# Mutating a nanobody against an archaeal GYD domain

The target was a GYD domain superfamily protein from unclassified Euryarchaeota, or possibly one domain of it.

Target sequence: MPQYIRLVTLTDSAVRNVRKLGDMLAQARKVWEAHGCRIVQAWSTLGPYDLVAVIEGPDDATVMKAAALNAQDGNFRAVTLPAVGLNEFIASLK

Starting nanobody, numbered sequentially: QVQLVESGGGLVQAGGSLRLSCVVSGSDFLSYIGGWYRQAPGKQRELVAAINPGGTTIYVDSVKGRFTISKDNAKKTVYLQMNSLKPEDTADYFCNLTHISEIFGDVWGQGTQVTVSS

Backbone model:
């Protein structure tokens, strides 16, 4: 299943309620799953982004829809990068 | 040591209704998202519905308008009301709890079979 890297920034709304980040992420996970996607792995990060996550989804259109529905609560903004495994990509160049 | 006991599955004719119940023990219940998942033979388990501690609900598109998830905090019970059942709803239905602080640490029930005959 295709993978996507999400570089996530918490909005001002999420930052003001950061003690409920677990609630926000658990809810987001269920939204992904309701659209046939899933969160594979996630990290809290320092630097220009607050979270990094790997999502699996069947295609770009489905991932775009689920991402938009996850954004409507006003807690997350993200840059989404379609991705392939590095070894898989290297093998494709032979 | 959280334990989940599902009930309410069975055989029903298409267009009929069933109500699934999931009684939860060994938790504070209020720290969990309750959910129902289903798995048809040869298919992957899929989310059907979820309800967060504040009562916000999520449904997979195929059940919207037909299924209703609810909970009773006093009884520590999660419900799935299934109306207008279709043969494609035939599956094992699993209760699930997701802790709001451990978003990958789910607790699963043993499942209850729902069979919808045409």
């Amino acid at each position: 299943m295709p993978q996507y890297i999400r570089l996530v920034t918490l909005t001002d709304s999420a930052v003001r309620n950061v003690r409920k980040l677990g609630d926000m992420l658990a809810q987001a996970r269920k939204v992904w799953e309701a659209h046939g996607c899933r969160i594979v792995q996630a990290w809290s990060t320092l630097g220009p982004y607050d979270l990094v996550a790997v999502i699996e989804g069947p295609d770009d259109a489905t991932v775009m829809k689920a991402a938009a529905l996850n954004a409507q609560d006003g807690n997350f903004r993200a840059v989404t990068l379609p991705a392939v495994g590095l070894n898989e990509f290297i093998a494709s160049l032979k | 040591q959280v334990q989940l006991v599902e009930s309410g599955g069975g055989l029903v004719q298409a267009g009929g209704s069933l109500r699934l119940s999931c009684v939860v023990s060994g938790s504070d219940f209020l720290s969990y998202i309750g959910g129902w998942y289903r798995q048809a033979p040869g298919k992957q388990r899929e989310l059907v519905a979820a309800i967060n501690p504040g009562g916000t609900t999520i449904y997979v598109d195929s059940v919207k308008g037909r299924f209703t998830i609810s909970k009773d905090n006093a009884k520590k019970t999660v419900y799935l009301q299934m109306n207008s059942l279709k043969p494609e709803d035939t599956a094992d239905y699993f209760c699930n709890l997701t802790h709001i602080s451990e978003i990958f640490g789910d607790v699963w029930g043993q499942g209850t079979q729902v069979t919808v005959s045409s």

Every structure and binding effect described here was computed, not measured.

1. The first mutant was Y59N+N96D+I100K+D106E. The nanobody's Tyr59 (CDR2) had grazed target Ala34, while in CDR3 Asn96 hydrogen-bonded to target Lys30, Ile100 lay against Asp23 and Asp106 paired with Arg29. Predicted binding trailed far behind that of the parent, the best design so far. No reliable pose emerged, although the new charges looked complementary to the target.

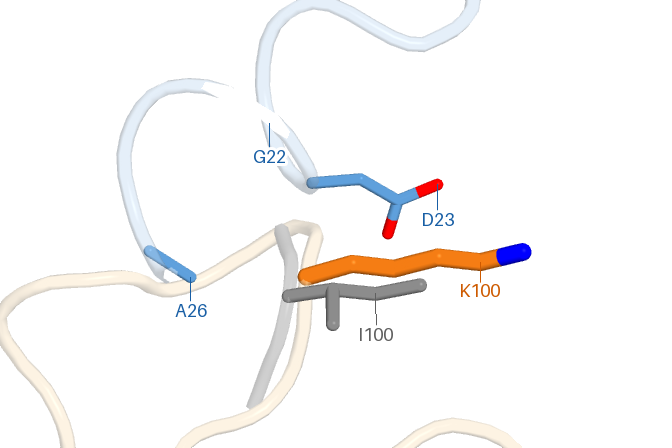
I100K beside target Gly22, Asp23 and Ala26, with the old side chain gray, the new one orange and the target blue. These views use one predicted model apiece and draw its polar contacts as dashes; the description keeps to bonds found in a majority of the models.

2. N52R+T56I+N96H+I100M changed Asn96 and Ile100 along with CDR2's Asn52, which hydrogen-bonded to target Gln27, and Thr56, which brushed it. The complex was predicted to be much less tight than the parent's. Its geometry was uncertain, but arginine and histidine may have fitted poorly where small amides had served.

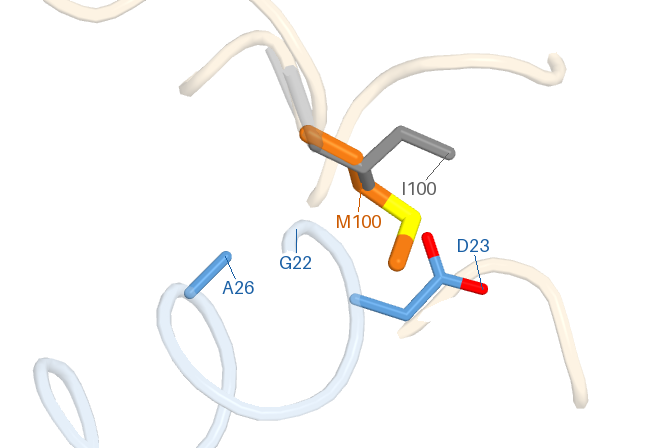
I100M, overlaid on the parent's pose, near target Gly22, Asp23 and Ala26.

3. I58V+Y59F+T98W+D106Q altered Tyr59, Asp106 and two neighbors of target Lys30: Ile58 (CDR2) leaned on it, and Thr98 (CDR3) hydrogen-bonded to it. With these mutations, predicted binding appeared greatly diminished. The mutant could not be placed confidently; losing both a hydroxyl and a negative charge near basic target residues was a plausible cause.

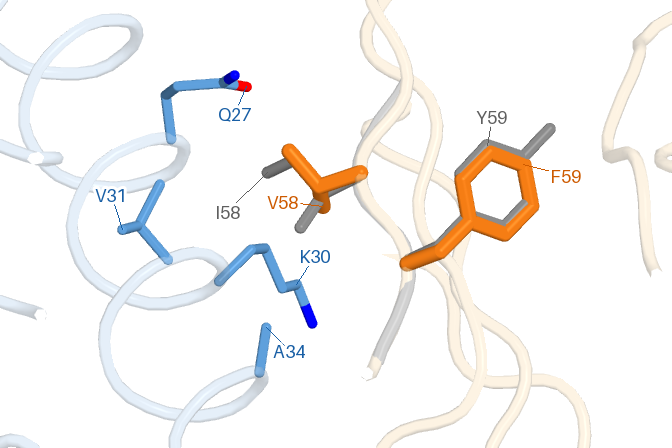
I58V and Y59F, overlaid on the parent's pose, near target Gln27, Lys30, Val31 and Ala34.

4. In I33P+A50G+I58V+I103T, Ile33 (CDR1) had rested on target Ala26 and Lys30, and Ala50 (CDR2) and Ile58 on Lys30. Ile103 (CDR3) had covered target Leu25 and Ala26, with a backbone hydrogen bond to Arg29. The mutant badly underperformed the parent in the prediction, with no dependable pose. Every mutation trimmed a nonpolar side chain, probably thinning the packing against the target helix.

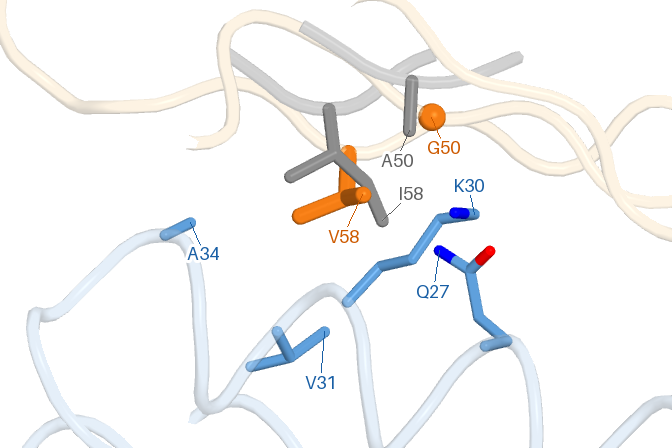
I58V and A50G near target Gln27, Lys30, Val31 and Ala34.

5. I33V+Y59L+T98G+I100L revisited the nanobody's contacts with target Ala26, Ala34, Lys30 and Asp23. This mutant was expected to bind far less avidly than the parent. No convincing complex formed. The isoleucine replacements were conservative, so suspicion fell more on glycine, which lacks Thr98's hydroxyl.

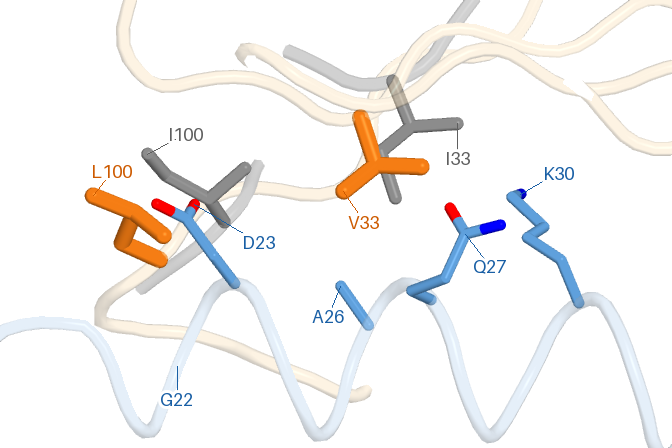
I33V and I100L near target Gly22, Asp23, Ala26, Gln27 and Lys30.

6. I33G+Y59K+N96F+D106Y replaced residues that had met target Ala26, Ala34, Lys30 and Arg29. Engineered into the parent, the mutations sharply loosened predicted binding. The pose was unresolved, perhaps because aromatic rings had supplanted polar partners of Lys30 and Arg29 while glycine removed packing.

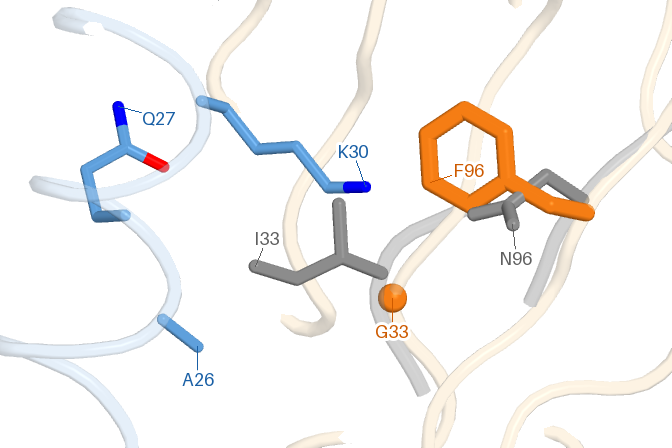
I33G and N96F, overlaid on the parent's pose, near target Ala26, Gln27 and Lys30.

7. N52G+D106T changed the hydrogen-bond partner of target Gln27 and the salt-bridge partner of Arg29. Computed binding fell far short of the parent's, without a trustworthy pose. Threonine cannot supply aspartate's charge, which may have mattered, though glycine could also have loosened CDR2.

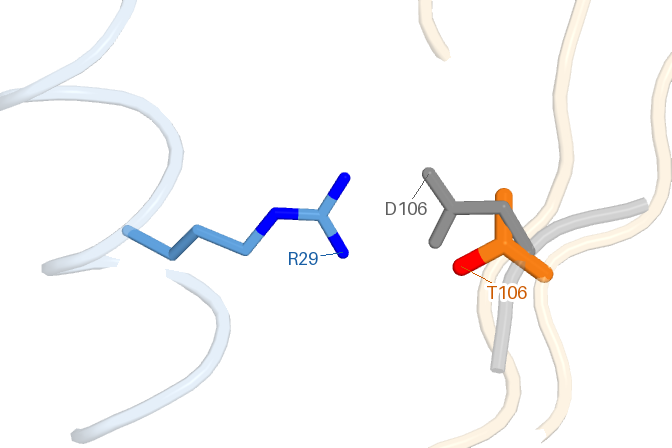
D106T, overlaid on the parent's pose, beside target Arg29.

8. T98A+I103H altered the hydroxyl that bonded to target Lys30 and the side chain lying over Leu25 and Ala26. The modelled complex was far less tight than the parent's. No placement was convincing; alanine cannot make that bond, and polar histidine probably suited the nonpolar patch poorly.

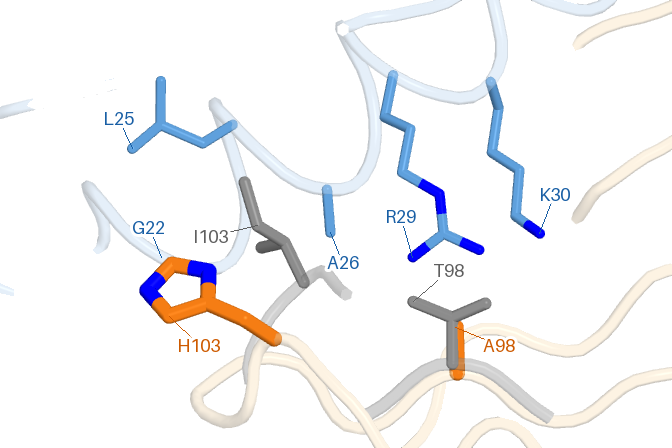
I103H and T98A near target Gly22, Leu25, Ala26, Arg29 and Lys30.

9. N52H+I100R changed the residues that bonded to target Gln27 and rested on Asp23. Predicted binding appeared diminished. Arg100 kept its contact with Asp23 and added a salt bridge, whereas His52 only skimmed Gln27. The new ion pair, perhaps too exposed to be worth much, apparently did not offset the costs of the larger side chains.

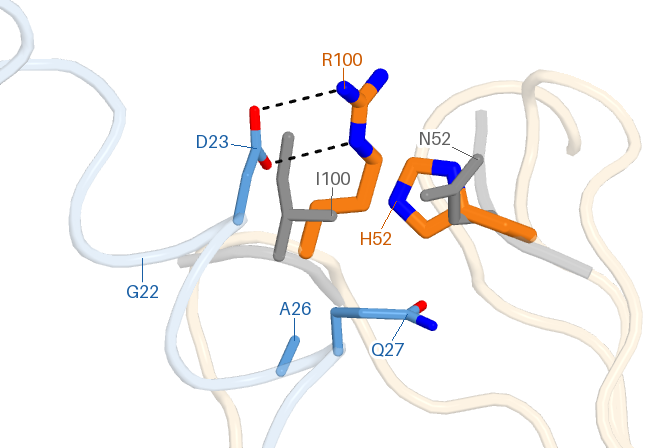
I100R and N52H near target Gly22, Asp23, Ala26 and Gln27.

10. P53V+I100V replaced Pro53 (CDR2), which had no consistent target contact, and Ile100, against target Asp23. The mutant outperformed the parent in the prediction and became the new parent. Val100 touched target Gly22 as well as Asp23, and Val53 grazed Asp23. The nanobody's Ile33 also reached target Gln27, and Ile58 reached Val31. A shorter side chain at 100, a freer backbone at 53, or both may have let the loops settle onto the helix.

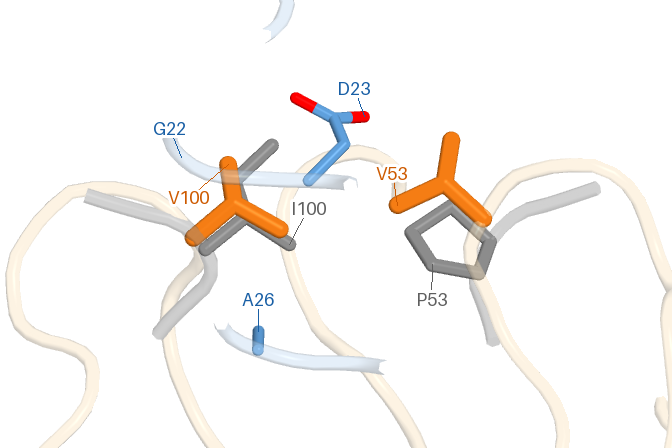
I100V and P53V near target Gly22, Asp23 and Ala26.

11. In V53Y+I58M+N96E+V100R, the valines had sat by target Asp23, Ile58 on Lys30 and Val31, and Asn96 had bonded to Lys30. The mutant was expected to bind much less avidly than the parent. Glu96 formed salt bridges with target Arg29 and Lys30, and Arg100 with Asp23; Tyr53 leaned on Asp23 and Met58 kept isoleucine's contacts. However, the nanobody's Asn52 lost target Gln27 and its framework Asp61 lost Lys65, suggesting that the longer side chains had shifted the binder.

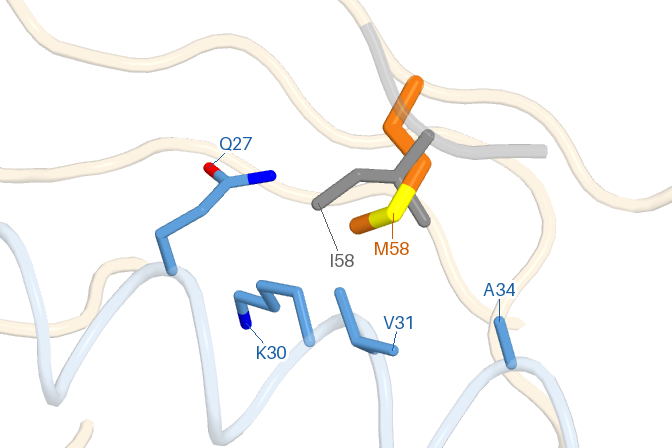
I58M near target Gln27, Lys30, Val31 and Ala34.

12. I33L+T56S changed Ile33, on target Ala26, Gln27 and Lys30, and Thr56, at the edge of Gln27. Predicted binding was roughly preserved, and the parent was retained. Leu33 kept Ala26 and Gln27 but left Lys30, Ser56 made no lasting contact, and Ile103 picked up target Gly22. Either aliphatic isomer seemed adequate at 33.

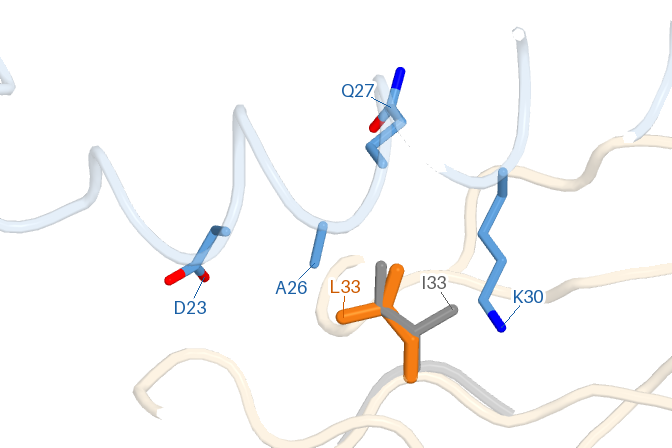
I33L near target Asp23, Ala26, Gln27 and Lys30.

13. N52S+T56S shortened both CDR2 residues beside target Gln27, including its hydrogen-bond partner. Computed binding resembled that of the parent, which stayed in place. Both serines merely brushed Gln27, so the Asn52 hydrogen bond appeared dispensable when the replacement was small and polar.

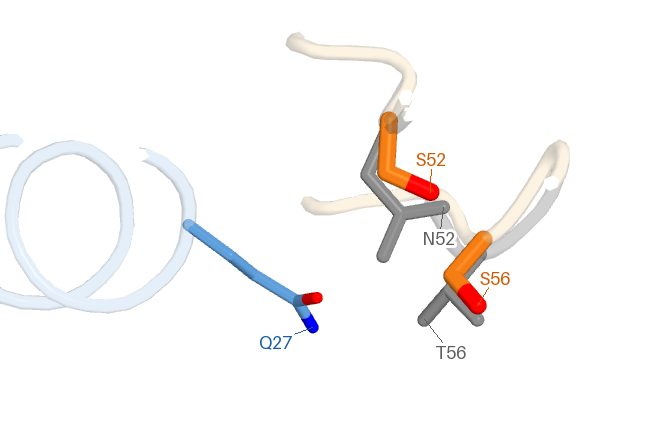
N52S and T56S beside target Gln27.

14. T98Q+I103H returned to the CDR3 residues that held target Lys30 and covered Leu25 and Ala26. The complex was predicted to be much less tight than the parent's, and its pose was uncertain. Offering a polar group at 98 brought no rescue, so either threonine's shape mattered or His103, shared with mutant 8, was damaging enough alone.

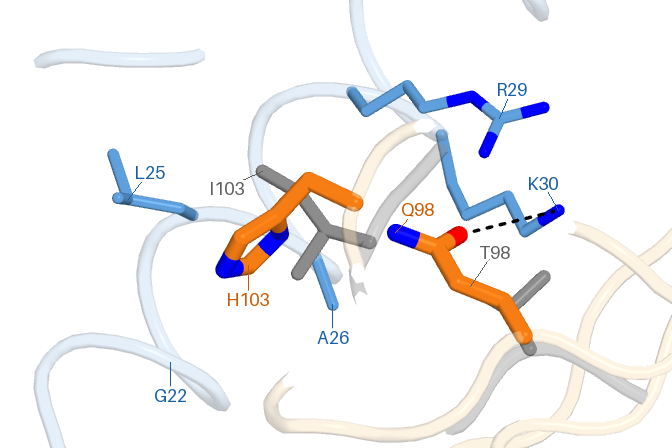
I103H and T98Q near target Gly22, Leu25, Ala26, Arg29 and Lys30.

15. I33L+N52S+I58T+F104L combined changes at Ile33 and Asn52, both touching target Gln27, with Ile58, on Lys30 and Val31, and Phe104 (CDR3), on the strand residue Ile39. Predicted binding appeared enhanced, and this mutant became the parent. Leu33 rested on target Ala26 and Gln27, Ser52 on Gln27, Thr58 still on Lys30 and Val31, and Leu104 on both Ile39 and Gln41. Val53 and Gly54 gained backbone hydrogen bonds to target Asp23. Smaller CDR2 side chains may have let that loop approach more closely, though no single mutation could be credited.

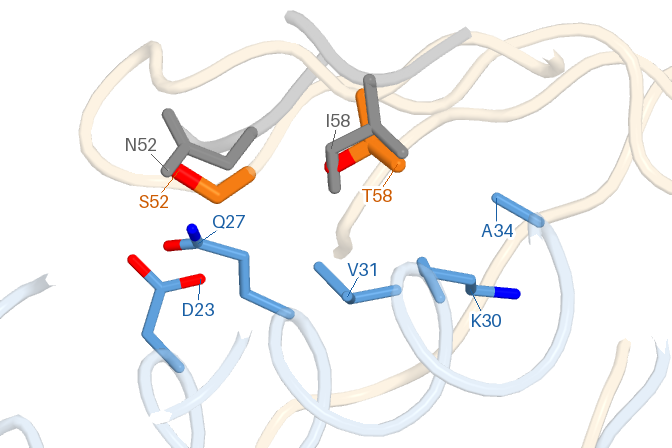
I58T and N52S near target Asp23, Gln27, Lys30, Val31 and Ala34.

16. In V100Y+I103K, Val100 had touched target Gly22 and Asp23, while Ile103 had covered Gly22, Leu25 and Ala26 and bonded to Arg29. The mutant greatly underperformed the parent in the prediction. Tyr100 kept only Gly22, Lys103 held no stable contact, and CDR2 lost its backbone bonds to Asp23. Lysine was probably ill suited to a nonpolar patch beside an arginine, and tyrosine may have been too bulky.

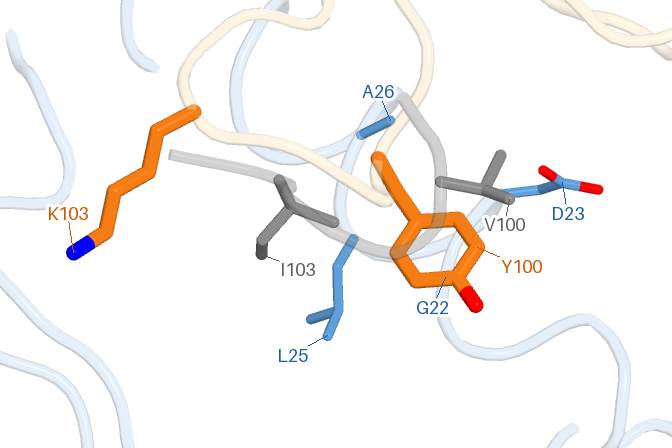
V100Y and I103K near target Gly22, Asp23, Leu25 and Ala26.

17. L33Y+Y59L changed Leu33, on target Ala26 and Gln27, and Tyr59, at the fringe of Ala34. The mutant was expected to bind less avidly than the parent. Tyr33 spread along the helix and hydrogen-bonded to target Asp23 and the Gln27 backbone, while Leu59 still grazed Ala34. But Ser52 lost Gln27 and Val53 lost Asp23, so the ring seemingly gained its contacts at CDR2's expense.

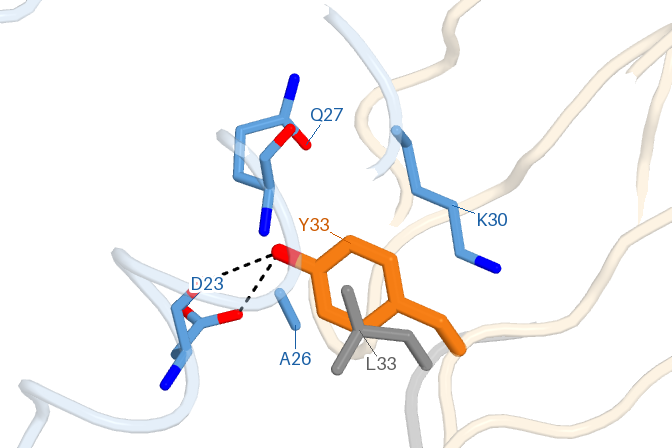
L33Y near target Asp23, Ala26, Gln27 and Lys30.

18. T56I+L104M altered Thr56, now resting on target Gln27, and Leu104, on Ile39 and Gln41. The mutations left predicted binding about level and were not kept. Ile56 stayed on Gln27, Met104 touched only Ile39, and Gly105 lost a backbone bond to target Arg29. Both positions seemed to tolerate some nonpolar variation.

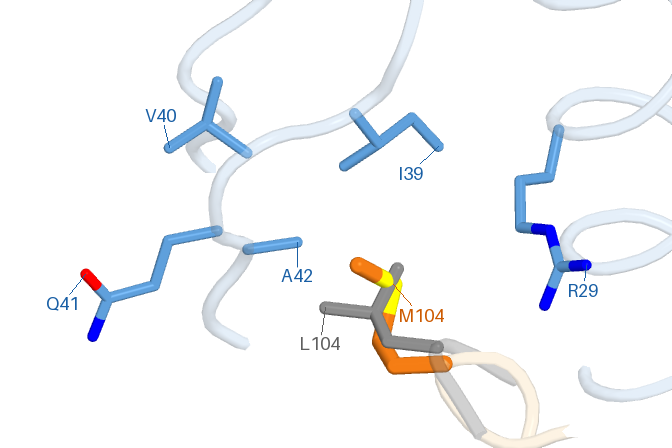
L104M near target Arg29, Ile39, Val40, Gln41 and Ala42.

19. L33H+T58L+V100N+D106W replaced three residues packed along the target helix from Gly22 to Val31, plus Asp106, now paired with both Arg29 and Lys30. Predicted binding lagged far behind the parent's, with no credible pose. Removing those salt bridges and making two nonpolar contacts polar could each have contributed.

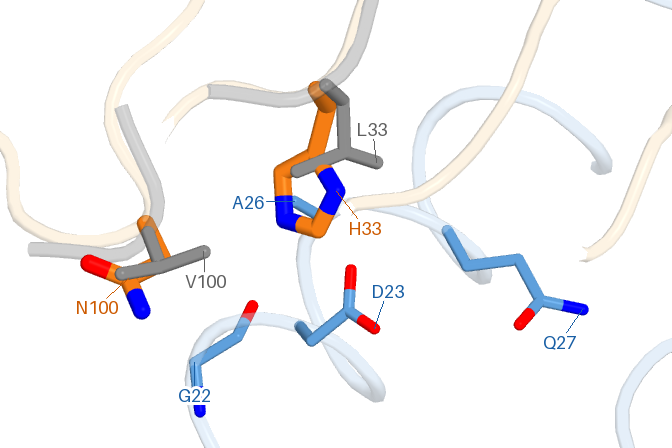
L33H and V100N, overlaid on the parent's pose, near target Gly22, Asp23, Ala26 and Gln27.

The best design was mutant 15, carrying I33L+N52S+P53V+I58T+I100V+F104L. Its interface was modelled confidently, and its predicted binding far surpassed that of the starting nanobody.

Final sequence: QVQLVESGGGLVQAGGSLRLSCVVSGSDFLSYLGGWYRQAPGKQRELVAAISVGGTTTYVDSVKGRFTISKDNAKKTVYLQMNSLKPEDTADYFCNLTHVSEILGDVWGQGTQVTVSS

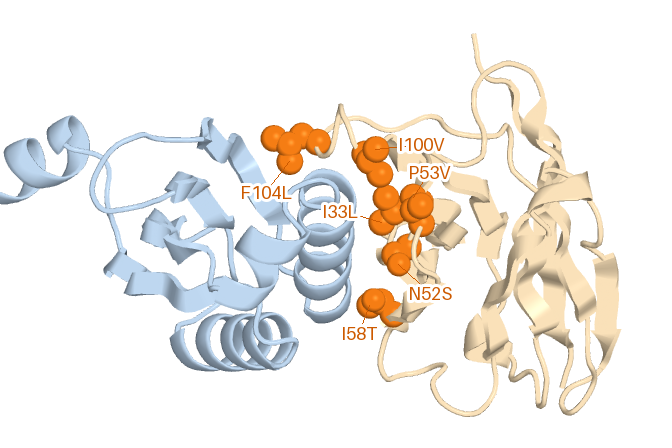
The final complex, with the target pale blue, the nanobody pale orange and side chains that differ from the start as orange spheres.

Against this target, the predictions favored a close fit along the helix from Gly22 to Ala34, with polar partners for Arg29 and Lys30. The nanobody supplied these through Asn96, Thr98, Asp106 and framework Tyr37, which also bonded to target Glu33. Elsewhere in the framework, Leu47 lay on the helix and Asp61 paired with target Lys65. Every mutant that changed nanobody position 96, 98, 103 or 106 fared far worse, although always alongside other mutations.

Packing was best served by aliphatic side chains: Leu or Ile at 33 over target Ala26, Val100 by Gly22 and Asp23, Ile103 over Leu25 and Ala26, and Leu or Met at 104 on Ile39. In CDR2, the favored combination was compact, with Ala50, Ser52, Val53 and Thr58, leaving the backbone to bond with target Asp23. The predictions argued against bulky rings at 33 or 100, polar residues at 103, and long charged side chains added for extra salt bridges, since mutants that gained those bridges lost other contacts and were computed to bind less well.